Antibody Fv variants against a bacterial HicA family toxin

The Fv covered a largely β-stranded face of a bacterial addiction module toxin of the HicA family, together with part of an adjoining helix. The strands presented a mix of aromatic and small side chains, and the helix added both nonpolar and polar ones. All structures and binding effects described here came from computation, and experiments might show something different.

Target sequence: MGRLAGFDYRTVSRRLKKFGFEFCWQAAGSHEIWFCRKSGRYTTIPNHPGDLPEGTLRAILKQAGISPDEFLKK

Starting design: VH: QVQLVQSGAEVKKPGSSVKVSCKASGYTFDDYLIEWVRQAPGQGLEWMGIIFPAFDFADYNQRFKGRVTITADESTSTAYMELSSLRSEDTAVYYCARSSYNRAFHLDLWGQGTLVTVSS VL: DIVMTQTPLSLSVTPGQPASISCRSSQSIVNKFYPTGLHWYLQKPGQSPQLLIYEVSNRFSGVPDRFSGSGSGTDFTLKISRVEAEDVGVYYCMQLYVGKGTFGQGTKLEIK

Structure prediction before any mutation:
């Protein structure tokens, strides 16, 4: 449906910081592991140029425990 | 029933490759991770690597860099570990194990193990 | 790479007596960003390993309360308050730091 389209690494990482996520370590390739102390959840964010595929962002949010609606509010 | 079922034992010659499968059932495959651990006869456990099925990427123990490839097929809920350029020292039981994005990646579910014997 | 050193490597215990297994890391595995990834596993004879303790001190589901874990920095301990015959096997500590896993060499527990 396109609601999660048009978000790049910088925007996604900035918003996840507002939810309490912090960078943890660099995994293989461009993938970064991020962690939220409040929820005890990890998620993975690709750090490469351009917008993230909508399916990738959906997976990031699912693993982070963040609904699309919460994410879109900022 | 929550389980990991691995492919059967294999006998391989030095220089060849082996690919071990690990089929998950009873849980949502993409919500978890799969790690691979091996155990040579009479020896301890050795961590080989991890795959993030939801993101289709893997990370490896540097000792195996260049010889091990870990993959996943989400449609069949199956992870694979392929080890190339086999040596006699690679004779071991190979385990797959599940970990989660929660709680520091501990291995809460283990497969039954797959014996790989490398002999000339 | 982080080396995990277990002591003792072998332990013979009379049933009903306590047991203690030490696991020492070559460098601190405590991280301010996420929980300490120090876990304990038991491999009973002829079986796959099974999780006992995760994140230093949390017992996994179904693990008897006679098992406990503690430690910080580089020094970690698994204790069994009263050893039973079913506790026979090899105990492994495992760490995950910066996304790389390492096991200790194992401690074989036997009944005397």
């Amino acid at each position: 449906m396109g609601r999660l389209a048009g978000f790049d690494y910088r925007t996604v990482s900035r918003r996840l910081k507002k939810f309490g996520f912090e960078f943890c370590w660099q995994a293989a390739g461009s993938h970064e592991i991020w962690f939220c102390r409040k929820s005890g959840r990890y998620t993975t964010i690709p750090n490469h140029p351009g917008d993230l595929p909508e399916g990738t962002l959906r997976a990031i949010l699912k693993q982070a425990g963040i609904s699309p609606d919460e994410f879109l509010k900022k | 029933q929550v389980q990991l079922v691995q492919s059967g034992a294999e006998v391989k010659k030095p220089g060849s490759s082996v690919k071990v499968s690990c089929k998950a059932s009873g849980y949502t495959f993409d919500d978890y991770l799969i790690e691979w651990v091996r155990q040579a006869p009479g020896q301890g456990l050795e961590w080989m690597g991890i795959i993030f099925p939801a993101f289709d990427f893997a990370d490896y123990n540097q000792r195996f860099k260049g010889r091990v490839t870990i993959t996943a097929d989400e449609s069949t809920s199956t992870a694979y570990m392929e080890l190339s350029s086999l040596r006699s020292e690679d004779t071991a039981v190979y385990y797959c194990a599940r970990s989660s994005y929660n709680r520091a990646f501990h291995l809460d579910l283990w497969g039954q193990g797959t014996l790989v014997t490398v002999s000339s | 790479d982080i080396v995990m050193t277990q002591t003792p490597l072998s332990l013979s215990v009379t049933p009903g007596q306590p047991a203690s297994i030490s696991c020492r890391s070559s460098q601190s595995i405590v991280n301010k960003f996420y929980p300490t990834g120090l876990h304990w596993y038991l491999q009973k004879p002829g079986q796959s390993p099974q999780l006992l303790i995760y994140e230093v001190s949390n017992r996994f589901s179904g693990v008897p309360d006679r098992f406990s874990g503690s430690g910080s920095g580089t020094d970690f301990t698994l204790k069994i308050s009263r050893v039973e015959a079913e506790d026979v096997g090899v105990y492994y500590c495992m760490q995950l730091y910066v996304g790389k896993g390492t096991f200790g060499q194992g401690t074989k527990l036997e009944i005397k």

Residues are numbered sequentially along each chain, without an antibody numbering scheme. Binder residues are marked VH or VL, and all others belong to the target. In the starting model, VH reached across the strands to the helix, where VH Asp31 formed a salt bridge with target Lys62, while VL lay near target Trp25 and Phe35. Each candidate was made from the running best and compared with it, beginning with the starting design.

1. VH p.Phe57Pro + VL p.Tyr34Val replaced two aromatic residues. VH Phe57 in CDR-H2 had rested against target Ala27, Ala28, His31 and Thr44, and VL Tyr34 in CDR-L1 against target Cys24, Trp25, Phe35 and Tyr42. Computed binding went down sharply, and the pair was dropped. The candidate could not be placed reliably on the target. Loss of ring surface or proline's backbone constraint may have mattered, but the two changes could not be separated.

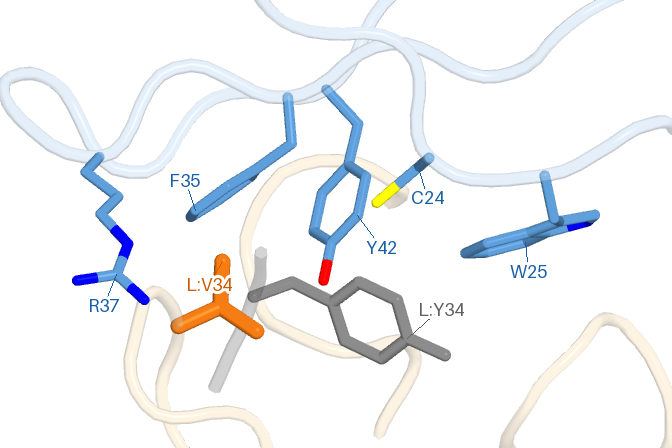
VL p.Tyr34Val is laid onto the earlier pose, with the old side chain gray, the new one orange, and target Cys24, Trp25, Phe35, Arg37 and Tyr42 blue. Dashes in these pictures mark polar contacts in a single prediction; the description keeps to bonds found in a majority of the models.

2. VL p.Tyr34Ile alone put a branched aliphatic side chain where the ring had met target Cys24, Trp25, Phe35 and Tyr42. The prediction was about level, so the starting design stayed. Isoleucine still reached Cys24 and Phe35, suggesting that the tyrosine's other contacts added little.

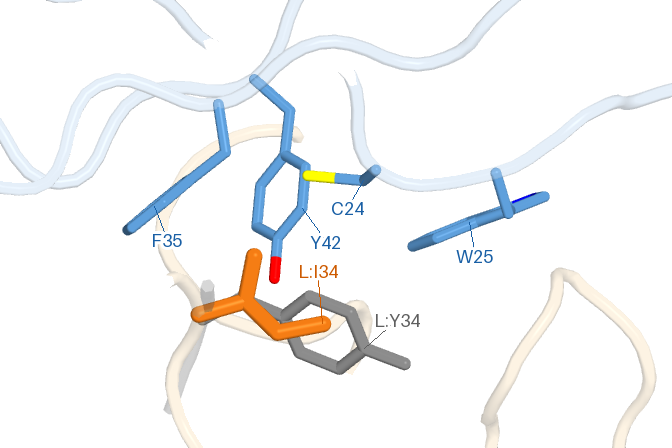
VL p.Tyr34Ile is shown with target Cys24, Trp25, Phe35 and Tyr42.

3. VH p.Phe55Met + VH p.Phe105Leu exchanged two rings for nonaromatic hydrophobic side chains. VH Phe55 in CDR-H2 had nestled among target Thr44, Ala59, Ile60 and Gln63, while VH Phe105 in CDR-H3 had touched target Trp25 and Tyr42. The candidate was expected to be a weaker binder and was set aside. Its pose was too uncertain to assign contacts, but hydrophobicity alone was apparently not enough at one or both sites.

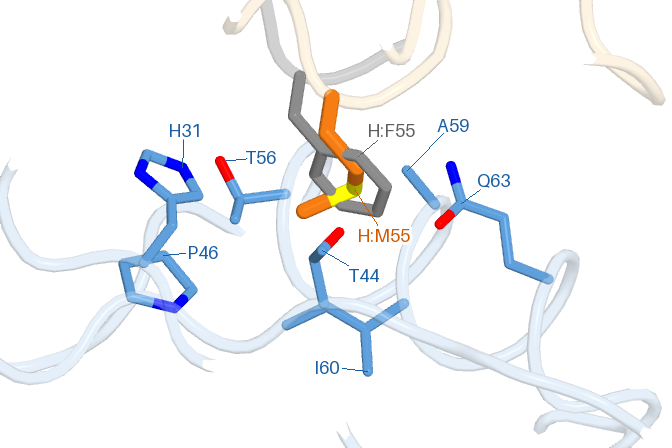
VH p.Phe55Met appears among target residues including Thr44, Ala59, Ile60 and Gln63.

4. VL p.Pro35Thr replaced a CDR-L1 proline that had leaned on target Phe35. Predicted affinity hardly moved, and the change was not kept. Threonine made no lasting contact, while VH Asp59 parted from target Ala28 and VL Tyr34 from target Trp25. These interactions probably contributed little in this background.

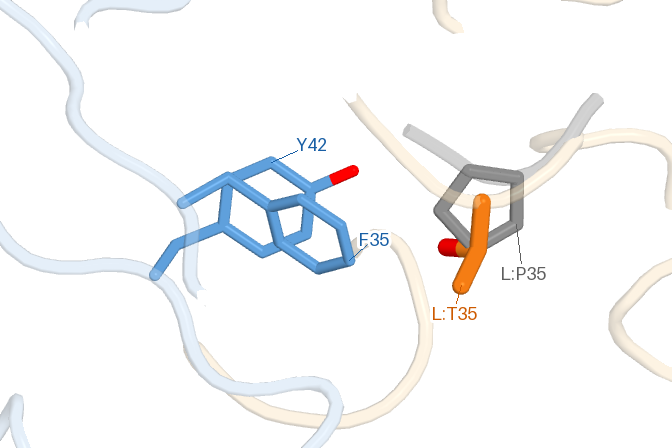
VL p.Pro35Thr is drawn with target Phe35 and Tyr42.

5. VL p.Lys32Arg retained the positive charge of a CDR-L1 residue whose backbone had hydrogen-bonded to target Arg37. The predicted effect was neutral, leaving the running best as it was. Arginine made the same bond, though VL Tyr34 lost touch with target Trp25. A bond through the backbone plausibly cared little which basic side chain was attached.

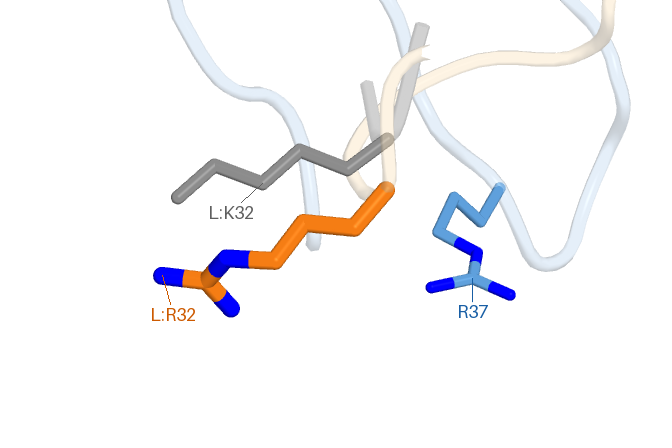
VL p.Lys32Arg is shown beside target Arg37.

6. VL p.Val98Lys put a long, charged side chain in CDR-L3, where valine had lain against target Trp25. The change was expected to enhance affinity greatly, and this candidate became the running best. Lysine kept the contact and added a backbone hydrogen bond to Trp25, while VL Tyr34 no longer reached that residue. Its methylene chain could lie along an indole ring, and removing valine's β-branch may have let the backbone settle into bonding position. No salt bridge appeared that would credit the charge itself.

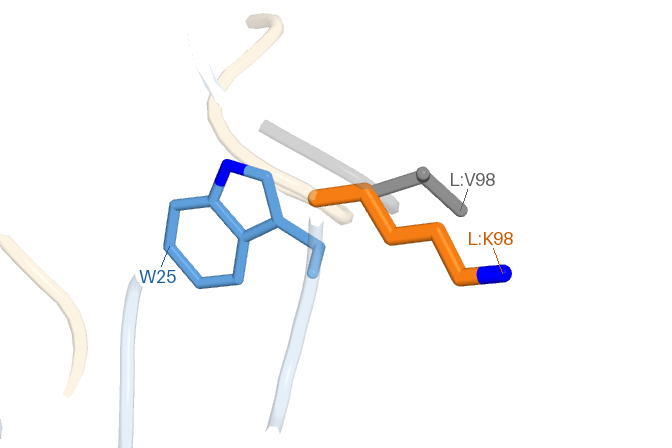
VL p.Val98Lys is shown beside target Trp25.

7. VH p.Phe52Tyr + VL p.Pro35Ile altered a CDR-H2 ring touching target Ile33 and the proline touching target Phe35. The pair came out ahead in the prediction, and both changes were carried forward. Each new residue kept its predecessor's partner, but contacts shifted along CDR-L1. VL Lys32 gained a hydrogen bond to the backbone of target Phe23, VL Phe33 met target Cys24, and VL Tyr34 left target Cys24 and Phe35. A better-seated loop could explain the gain, although neither change was tested alone.

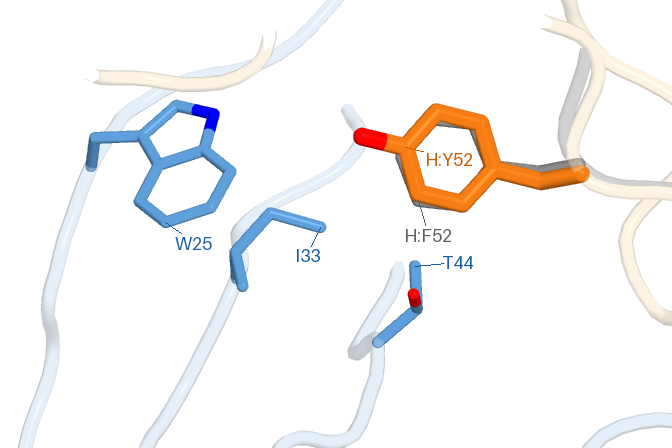
VH p.Phe52Tyr appears with target Trp25, Ile33 and Thr44.

8. VH p.Phe57Ile removed the ring that had spanned target Ala27, Ala28, His31 and Thr44. The predicted effect was strongly negative, so phenylalanine stayed. Isoleucine reached only His31, and nearby VH Asp59 lost its packing against target Ala28. A broad, flat ring probably covered these mostly small residues in a way that a shorter, branched side chain could not, which also fitted the proline-containing candidate 1.

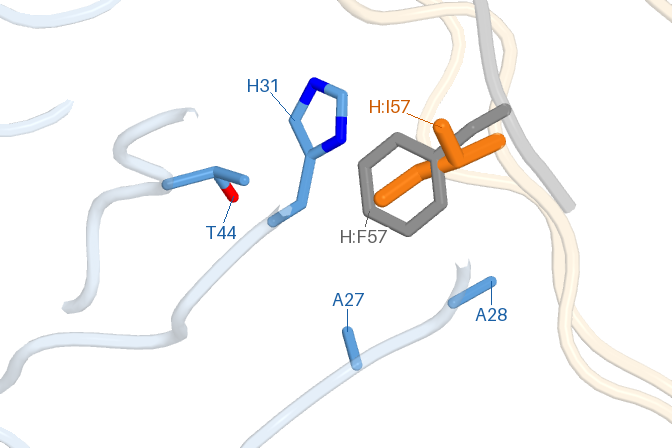
VH p.Phe57Ile is drawn with target Ala27, Ala28, His31 and Thr44.

9. VH p.Asn102Gln lengthened a CDR-H3 amide that had only grazed target Gly40 and Arg41. Computed binding was essentially unchanged, and glutamine was not adopted. It brushed the same residues and target Tyr42, so the extra methylene apparently brought no useful partner within reach.

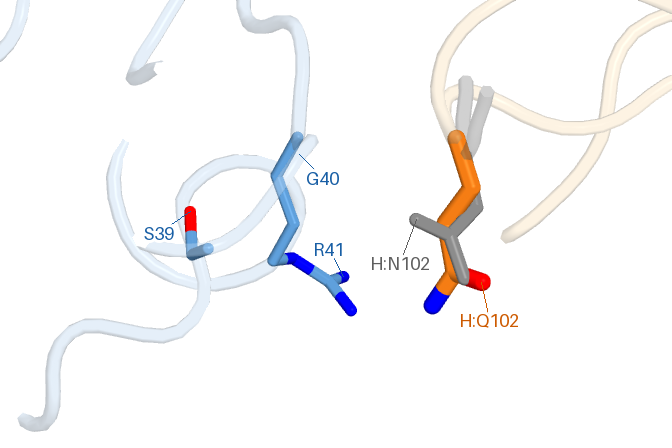
VH p.Asn102Gln is shown near target Ser39, Gly40 and Arg41.

10. VH p.Phe105Ile replaced the ring lying against target Trp25 and Tyr42. This candidate came out behind in the prediction and was discarded. Isoleucine found no stable contact, and backbone hydrogen bonds disappeared between VH Tyr101 and target Tyr42 and between VH Arg103 and target Gly40. The ring may therefore have both engaged the target's aromatics and held CDR-H3 against the strand, a reading compatible with the leucine in candidate 3.

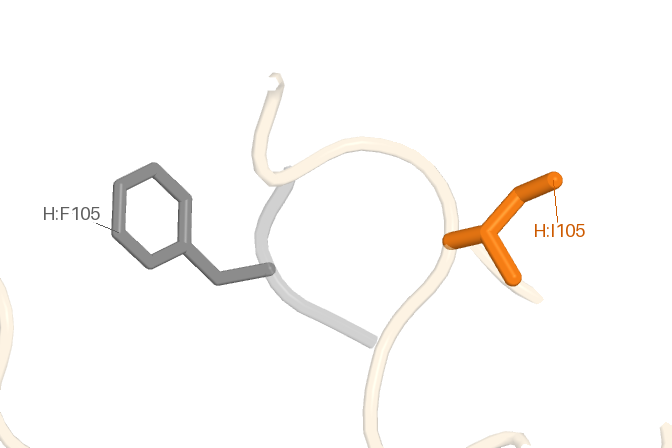
VH p.Phe105Ile is shown with the old binder laid onto the new pose.

11. VH p.Phe55Leu + VL p.Asn31Phe removed one ring and introduced another. In the running best, VH Phe55 had contacted target Thr44, Thr56, Ala59, Ile60 and Gln63, whereas VL Asn31 in CDR-L1 had skimmed target Cys24 and Tyr42. The result was expected to be a much weaker binder and was not kept. Leucine retained only Thr44, and the new phenylalanine met target Cys24 and Trp25. VH Asp59 lost its hydrogen bond and packing with target Ala28, and VL Phe33 lost Cys24. Losing the helix contacts was a likely cost, but crowding in CDR-L1 could also have contributed.

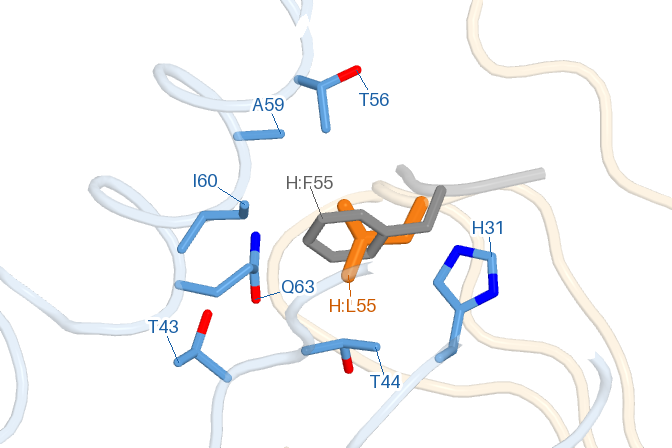
VH p.Phe55Leu appears with target residues including Thr44, Thr56, Ala59, Ile60 and Gln63.

12. VL p.Tyr34Val + VL p.Gly99Leu changed two lightly engaged residues. By then VL Tyr34 only brushed target Arg37, and VL Gly99 in CDR-L3 just reached target Trp25. The pair was expected to reduce affinity greatly, and neither change was retained. Valine had no persistent partner, while leucine settled against Trp25. VH Tyr101 gained a hydrogen bond to target Gln63, but Trp25 lost its bond with VL Lys98 and its contact with VH Phe105, and VH Phe57 left target Ala27. Since isoleucine had been tolerated at VL position 34, crowding by leucine seemed the likelier cause, though it was not isolated.

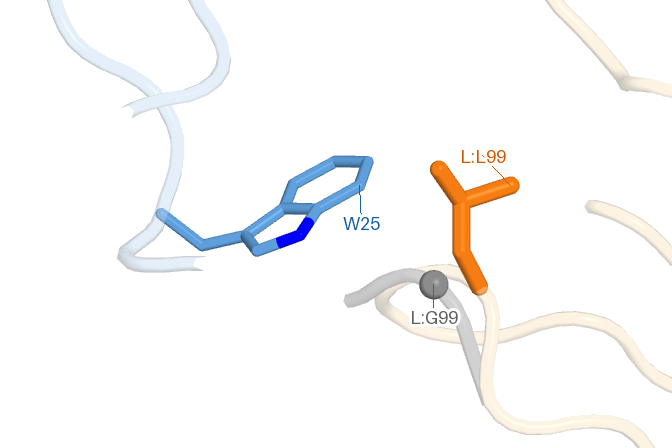
VL p.Gly99Leu is drawn beside target Trp25.

13. VH p.Asn102Pro placed a conformationally restricted residue in CDR-H3, where asparagine had made glancing contact with target Gly40 and Arg41. Computed binding went up, making this the running best. Proline touched target Gln63 and took over from VH Tyr101 the backbone pairing with target Tyr42, necessarily through its carbonyl because it has no amide hydrogen. VH Tyr101 gained hydrogen bonds to Gln63 and to both the backbone and side chain of target Thr44. Backbone bonds from VH Asp30 to Gln63 and from VH Arg103 to Gly40 were lost. Proline probably favored a loop shape whose new bonds outweighed those losses, something the flexible glutamine had not offered.

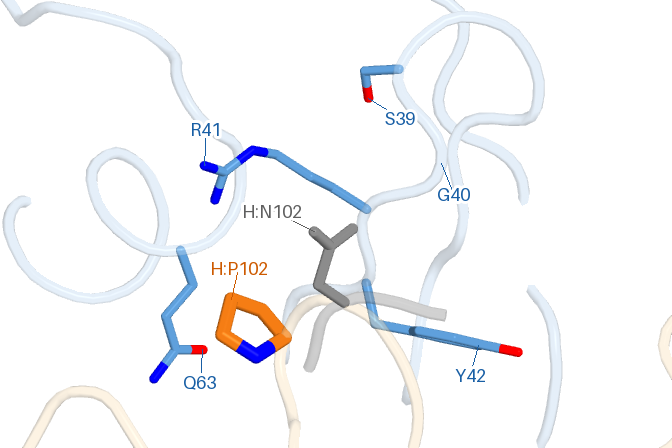
VH p.Asn102Pro is shown with target Ser39, Gly40, Arg41, Tyr42 and Gln63.

14. VL p.Phe33His put a smaller, more polar ring in CDR-L1, where phenylalanine had contacted target Glu22, Cys24, Phe35 and Arg37 and made a backbone hydrogen bond to Arg37. The predicted effect was negative, and the running best stood. Histidine kept the other partners but lost both interactions with Arg37. The larger, nonpolar ring may have been needed to seat the loop there.

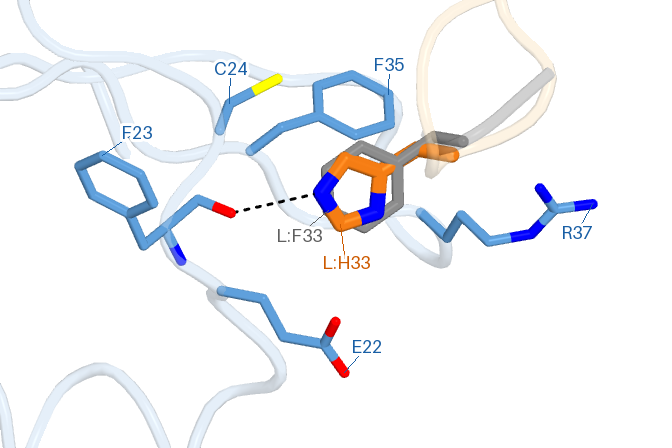
VL p.Phe33His appears with target Glu22, Phe23, Cys24, Phe35 and Arg37.

15. VH p.Ala58His enlarged a CDR-H2 residue that had scarcely reached target Ala28. The candidate came out far behind in the prediction, so alanine remained. Histidine's own contact was equally faint. Elsewhere, VH Asp59 lost its hydrogen bond to the Ala28 backbone and VL Lys98 its bond to target Trp25, although VL Lys32 gained contact with target Cys24. The local contacts did not explain so large a drop, but the added bulk may have shifted how the Fv sat.

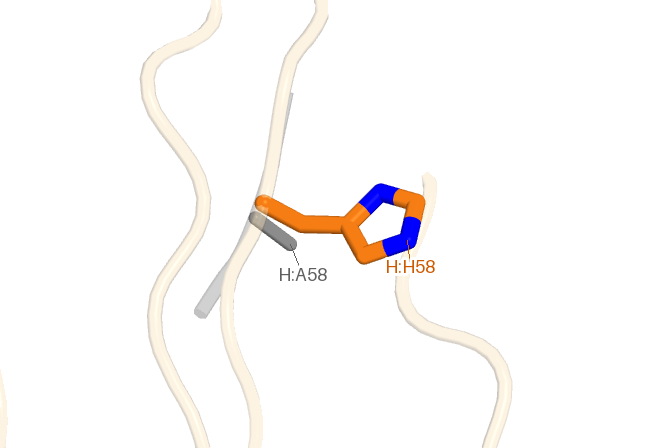
VH p.Ala58His is shown in close-up.

16. VH p.Phe55Asp + VH p.Pro102Asn put a carboxylate in place of the ring among target Thr44, Thr56, Ala59, Ile60 and Gln63, and restored asparagine where proline had bonded to target Tyr42 and touched Gln63. Computed binding fell steeply, and the pair was rejected. No dependable pose emerged. Undoing the proline presumably accounted for part of the fall, and placing a charge against a largely nonpolar patch probably added to it.

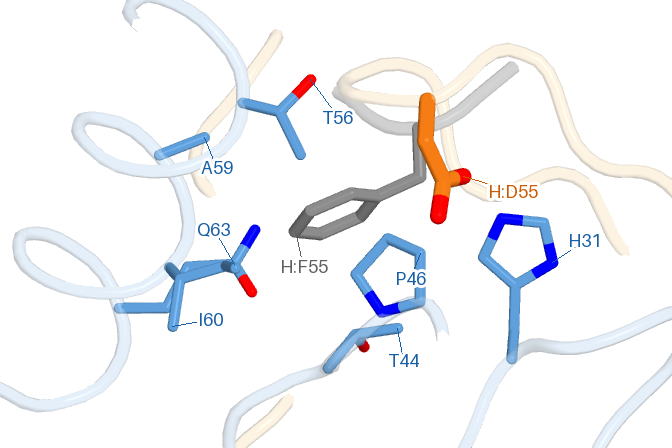
VH p.Phe55Asp is laid onto the earlier pose, with target residues including Thr44, Thr56, Ala59, Ile60 and Gln63.

Candidate 13 was the best overall, carrying VH p.Phe52Tyr + VH p.Asn102Pro + VL p.Pro35Ile + VL p.Val98Lys. It was expected to be a much stronger binder than the starting design, and its interface was modelled with confidence.

Final design: VH: QVQLVQSGAEVKKPGSSVKVSCKASGYTFDDYLIEWVRQAPGQGLEWMGIIYPAFDFADYNQRFKGRVTITADESTSTAYMELSSLRSEDTAVYYCARSSYPRAFHLDLWGQGTLVTVSS VL: DIVMTQTPLSLSVTPGQPASISCRSSQSIVNKFYITGLHWYLQKPGQSPQLLIYEVSNRFSGVPDRFSGSGSGTDFTLKISRVEAEDVGVYYCMQLYKGKGTFGQGTKLEIK

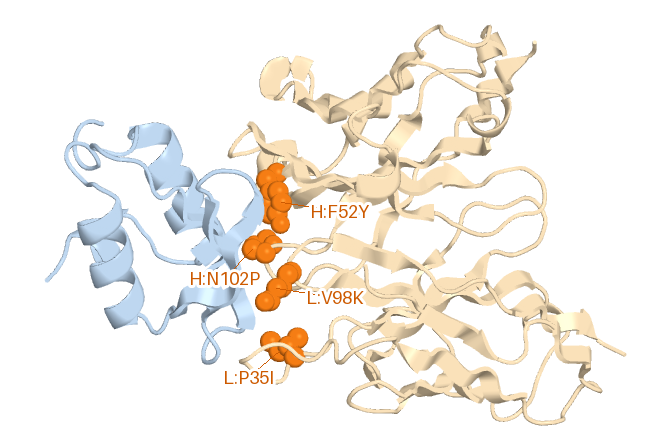
The whole final complex is shown with the target pale blue, the binder pale orange, and side chains that differ from the start as orange spheres.

Taken together, the predictions favored aromatic coverage of this target. Phenylalanine was preferred at VH 57 over target Ala27, Ala28, His31 and Thr44, at VH 105 against target Trp25 and Tyr42, and at VL 33 beside target Phe35 and Arg37. It also appeared preferable at VH 55 against the helix, although that position was only changed in pairs. VH Tyr52 and VL Ile35 were favored together, facing the hydrophobic target residues Ile33 and Phe35.

The predictions also favored loops that hydrogen-bonded to the strands, with a long, unbranched lysine at VL 98 beside target Trp25, and proline at VH 102 paired with target Tyr42. VH Tyr101, VH Asp59 and VH Asp31 supplied further polar contacts but were never varied. VH 58, and less certainly VL 99, were best left small, whereas VL 32 accepted another basic residue and VL 34 an aliphatic one in the starting background. The changes to avoid, by these predictions, were shrinking the main phenylalanines, putting a negative charge at VH 55, and adding bulk that disturbed the hydrogen bonds to target Trp25 and Ala28.